# Tuning a Minibinder Against the Acetolactate Synthase Small Subunit

The starting design is a 75-residue minibinder that rests its third strand and first helix against a largely helical face of its target, the acetolactate synthase small subunit. All structures and outcomes here are computed, not measured.

Target sequence: MKSMKHIINCLVENQPGVLARIVGLISGRGYNIETLNVGPTEDPTVSKMTIVVPGDSHVIEQVTHQLSKQIDVIEVVNMTNRRHLDRELILVRVATESHNARAEIVDLAALFRGHVVSVQEDSVTIQMVGNQETVADFLCLMKPYSIVDISRTGVIAVGREAPGASAAKG

Starting design: SGYPLDVVVSIDEEDGREYLRIALQKGKLPGAVKIPKDHPDLKRMIALVLERMVQIFGLPSADRVLKAVEEVLNQ

Every change is made to the binder, on the best design so far, called the current lead.

## 1. Asp41→Glu

Problem: Assume Asp41→Glu is introduced at a loop position with no stable target contact. Is binding predicted to drop?

Solution: No, it is predicted to stay level, and the current lead stands. Glu41 also makes no lasting contact, so its extra length probably matters little.

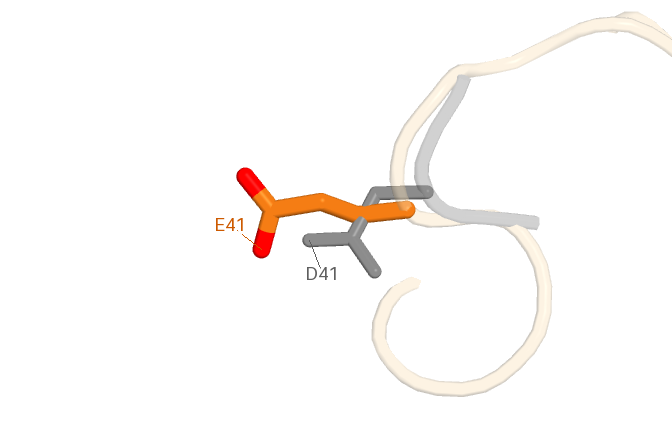
Asp41→Glu, with no target residue near enough to draw; close-ups show old side chains in gray, new ones in orange and target residues in blue. These views use one predicted model apiece and draw its polar contacts as dashes; a bond that most other predictions lack is treated as absent in the text.

## 2. Ala32→Tyr and Val49→Trp

Problem: Ala32, in strand 3, forms a backbone hydrogen bond to target Asp137. Val49, in helix 1, grazes target Leu108 and Leu111. Claim: a variant with Ala32→Tyr and Val49→Trp binds about as well as the current lead. True or false?

Solution: False; predicted binding is far worse, and both changes are discarded. No reliable bound arrangement emerges. The large rings may crowd the interface, but neither can be blamed individually.

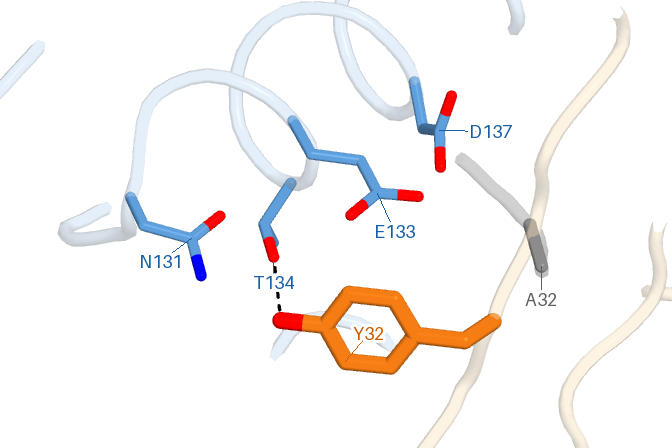
Ala32→Tyr with target Asn131, Glu133, Thr134 and Asp137.

## 3. Phe57→Leu

Problem: Phe57, in helix 1, rests against target Cys140. Does binding get worse or better with Phe57→Leu?

Solution: Worse, according to the prediction, so Phe57 stays. Leu57 has no lasting target contact, and binder Val33 loses target Phe112. Leucine probably lacks the ring's reach.

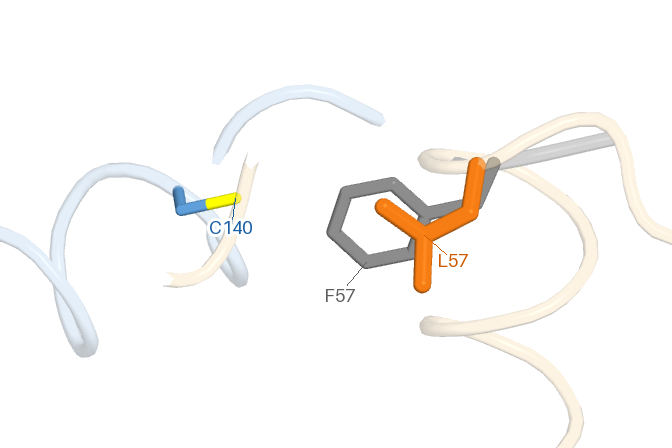
Phe57→Leu with target Cys140.

## 4. Arg52→Glu

Problem: Arg52, in helix 1, forms a salt bridge with target Glu104, lies against Pro144 and Tyr145, and hydrogen-bonds to that tyrosine. Suppose Arg52→Glu is introduced. Is binding predicted to drop?

Solution: Yes, steeply, and the change is rejected. The binder can no longer be placed with confidence, plausibly because repulsion replaces its attraction to target Glu104.

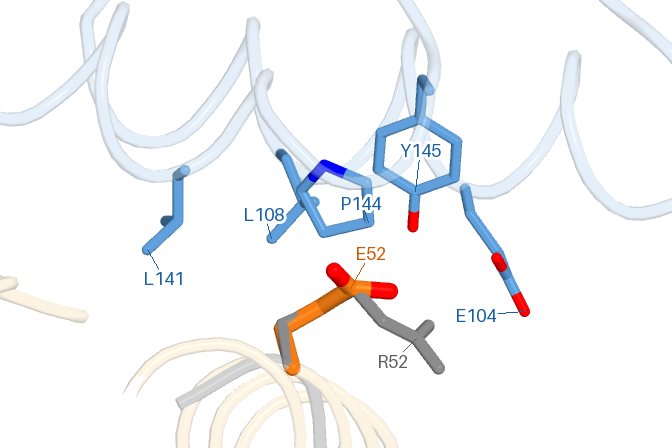
Arg52→Glu, overlaid on the earlier design's pose, with target Glu104, Pro144 and Tyr145.

## 5. Leu48→Met

Problem: Leu48, in helix 1, sits against target Glu104 and Leu108. Claim: the Leu48→Met variant and the current lead bind about equally. True or false?

Solution: False; the variant is predicted to bind far worse, so Leu48 remains. Met48 keeps both partners and adds target Asp107. Binder Tyr19 gains a hydrogen bond to target Arg113, while binder Val33 loses target Phe112. These contacts do not explain so large a drop, though branched leucine may fit better than flexible methionine.

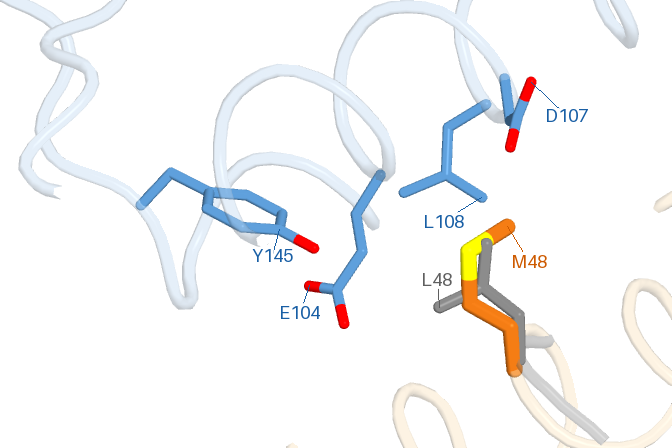
Leu48→Met with target Glu104, Asp107, Leu108 and Tyr145.

## 6. Arg52→Tyr and Ile56→Tyr

Problem: In helix 1, Arg52 engages target Glu104, Pro144 and Tyr145, while Ile56 meets target Cys140, Leu141 and Pro144. Can you tell whether Arg52→Tyr with Ile56→Tyr makes binding worse or better?

Solution: Far worse, as modelled, and neither is kept. No convincing complex forms. Losing the salt bridge, crowding the interface with rings, or both could be responsible.

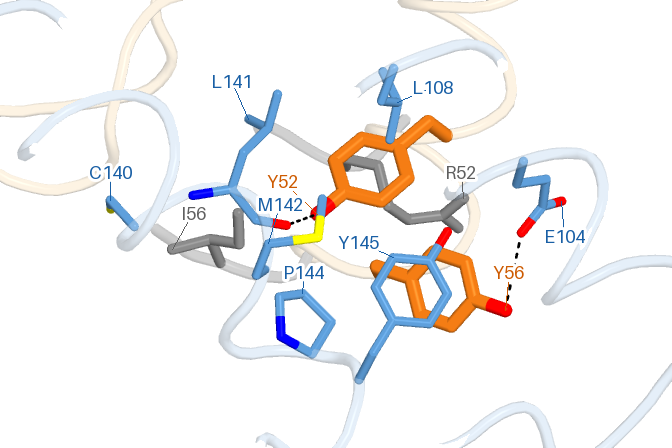
Arg52→Tyr and Ile56→Tyr with target Glu104, Cys140, Leu141, Pro144 and Tyr145.

## 7. Val33→Tyr

Problem: Val33, in strand 3, contacts target Phe112 and Leu141. Assume Val33→Tyr is introduced. Is binding expected to weaken?

Solution: No, it is expected to hold level, so Val33 stays. Tyr33 retains both partners, touches target Asp137 and hydrogen-bonds to its backbone. Binder Leu29 trades target Asp137 and Cys140 for Glu133, while binder Pro30 and Arg52 gain target Cys140 and Leu141, respectively. The gains and losses may cancel.

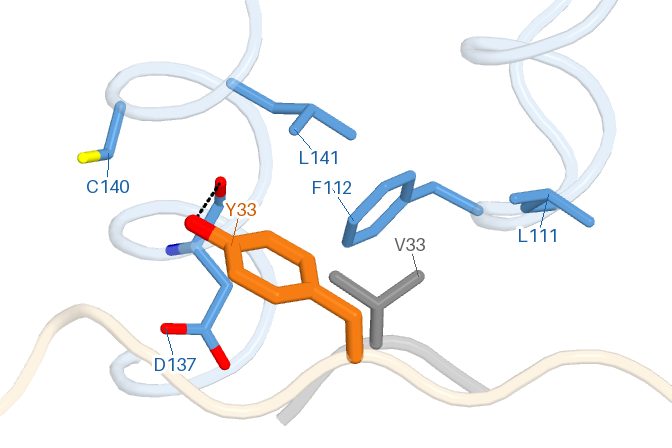
Val33→Tyr with target Phe112, Asp137 and Leu141.

## 8. Arg52→Lys and Val65→Ile

Problem: Arg52 holds target Glu104, Pro144 and Tyr145; Val65, in helix 2, has no regular target partner. Claim: combining Arg52→Lys and Val65→Ile leaves binding about the same. True or false?

Solution: False; predicted binding improves, and this variant becomes the current lead. Lys52 preserves the salt bridge, packing and hydrogen bond, while Ile65 stays off the interface. Binder Ile56 gains target Lys143, although binder Glu51 now lies near the like-charged target Glu104. Lysine may fit more neatly, or isoleucine may firm up the fold; their effects cannot be separated.

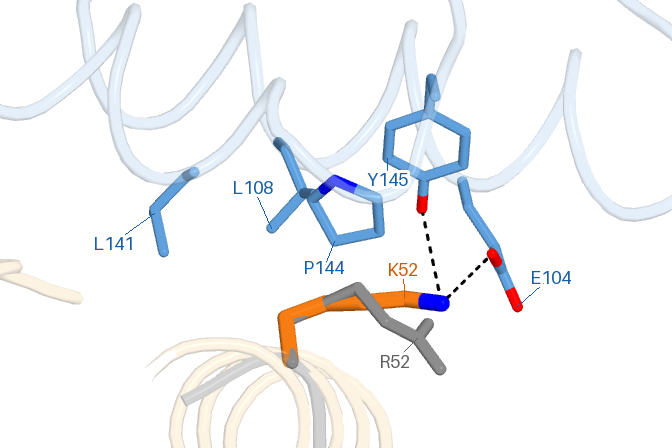
Arg52→Lys with target Glu104, Pro144 and Tyr145.

## 9. Lys52→Ala

Problem: Lys52 now pairs with target Glu104 and leans on Pro144 and Tyr145. Does Lys52→Ala make binding worse or better?

Solution: Far worse, by prediction, so Lys52 is retained. Ala52 only brushes target Leu141 and Pro144. Binder Leu29 loses target Asp137 and Cys140, and binder Ile56 loses target Lys143. Together with the earlier variants, this suggests the position needs length and positive charge.

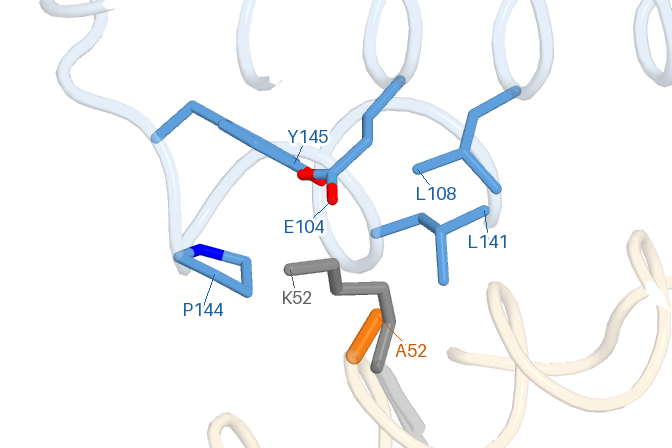
Lys52→Ala with target Glu104, Leu141, Pro144 and Tyr145.

## 10. Lys28→Glu

Problem: Lys28 lies in a loop without a stable target contact. If Lys28→Glu is introduced, is binding predicted to drop?

Solution: No, it is predicted to rise, and Glu28 joins the current lead. It makes no lasting contact itself, but binder Arg21 gains a salt bridge with target Glu133. Binder Leu29 loses target Asp137 and Cys140, and binder Pro30 loses target Ala136. The charge reversal may act indirectly, shifting how this edge sits.

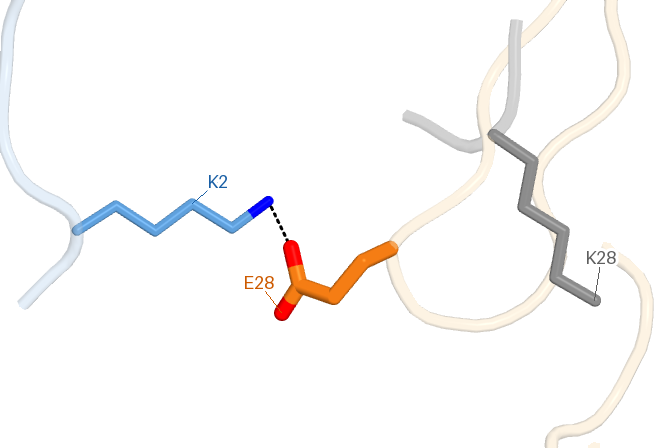
Lys28→Glu with target Lys2, the old binder overlaid on the new pose.

## 11. Ala32→Gln

Problem: Ala32 hydrogen-bonds through its backbone to target Asp137. Claim: the Ala32→Gln variant and the current lead bind about equally. True or false?

Solution: True, as computed, so Ala32 stays. Gln32 also hydrogen-bonds to target Asp137, but binder Arg21 loses its bridge to target Glu133. The polar side chain appears tolerated without adding a net benefit.

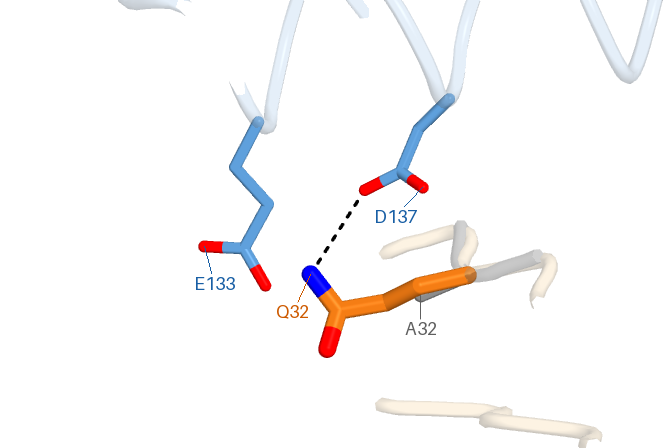
Ala32→Gln with target Glu133 and Asp137.

## 12. Gly58→Glu

Problem: Gly58 is a loop residue with no persistent target contact. Can you tell whether binding gets worse or better with Gly58→Glu?

Solution: Most likely neither; predicted binding is similar, and the current lead stands. Glu58 does not engage the target either, and probably faces solvent.

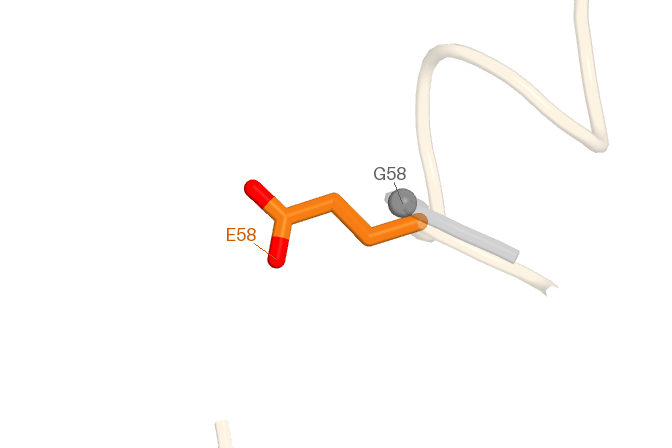
Gly58→Glu, with no target residue close enough to show.

## 13. Asp6→Glu and Gly31→Leu

Problem: Asp6, in strand 1, lies off the interface. Gly31, in strand 3, now only skims target Asp137 and Cys140. Assume Asp6→Glu and Gly31→Leu are introduced. Is binding predicted to fall?

Solution: Yes, sharply, and both are dropped. The binder finds no dependable placement. Leucine may obstruct the close backbone approach that glycine permits, although neither change is tested alone.

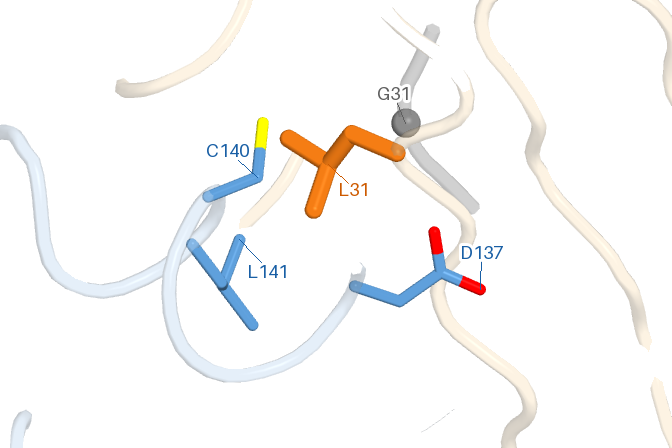
Gly31→Leu, overlaid on the earlier design's pose, with target Asp137, Cys140 and Leu141.

## 14. Met45→Asp

Problem: Met45, in helix 1, nestles against target Asp107 and Leu111. Claim: the Met45→Asp variant binds about as well as the current lead. True or false?

Solution: False; modelled binding is far worse, so Met45 remains. The bound arrangement becomes uncertain. Aspartate probably gives up hydrophobic packing while placing a negative charge beside target Asp107.

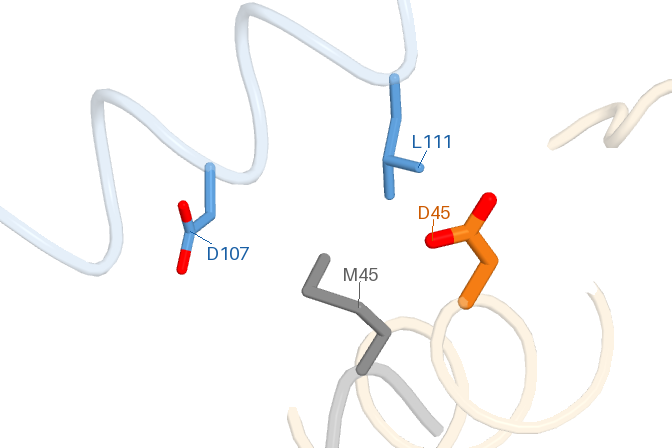
Met45→Asp with target Asp107 and Leu111.

## 15. Pro30→Thr

Problem: Pro30, in strand 3, makes only glancing contact with target Cys140. Does binding get worse or better with Pro30→Thr?

Solution: Better, according to the prediction, and Thr30 enters the current lead. It touches target Cys140 just as lightly, so contacts do not explain the gain. Threonine suits strands and restores a backbone NH group, which may steady this segment.

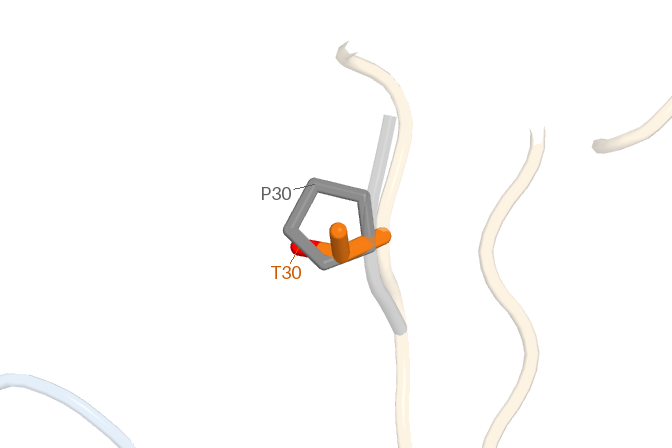
Pro30→Thr, with no target residue near enough to draw.

## What this target wants

The best design carries Lys28→Glu, Pro30→Thr, Arg52→Lys and Val65→Ile. Its interface is confidently modelled, and it is predicted to bind far better than the start.

Final design: SGYPLDVVVSIDEEDGREYLRIALQKGELTGAVKIPKDHPDLKRMIALVLEKMVQIFGLPSADRILKAVEEVLNQ

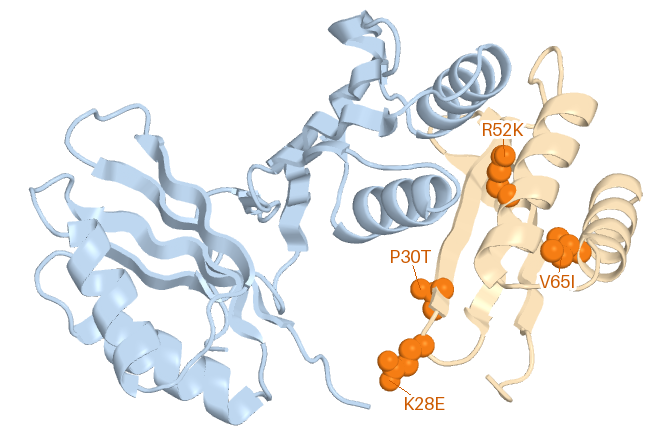
The final complex, with the target pale blue, the binder pale orange and side chains that differ from the start as orange spheres.

The predictions favor positive charges facing the target's acidic residues: binder Lys52 with Glu104, Arg44 with Asp107, and Arg21 with Glu133. At position 52, only the long, basic lysine and arginine fare well among the residues tried.

They also favor hydrophobic packing. Binder Met45 and Ile35 cover target Leu111, Leu48 meets target Leu108, Val33 meets target Phe112 and Leu141, and Ile56 spans target Cys140, Leu141, Lys143 and Pro144. In strand 3, Ala32 supplies a backbone hydrogen bond to target Asp137, and threonine is preferred over proline at 30. Glutamate at 28 shows that predicted gains can arise without direct contact.

The predictions disfavor acidic residues at binder positions 45 and 52, alanine at 52, and even the mild-looking Leu48→Met and Phe57→Leu. Bulky replacements at 31, 32, 49 and 56 are suspect, but that evidence comes only from paired changes, and glutamine at 32 is tolerated.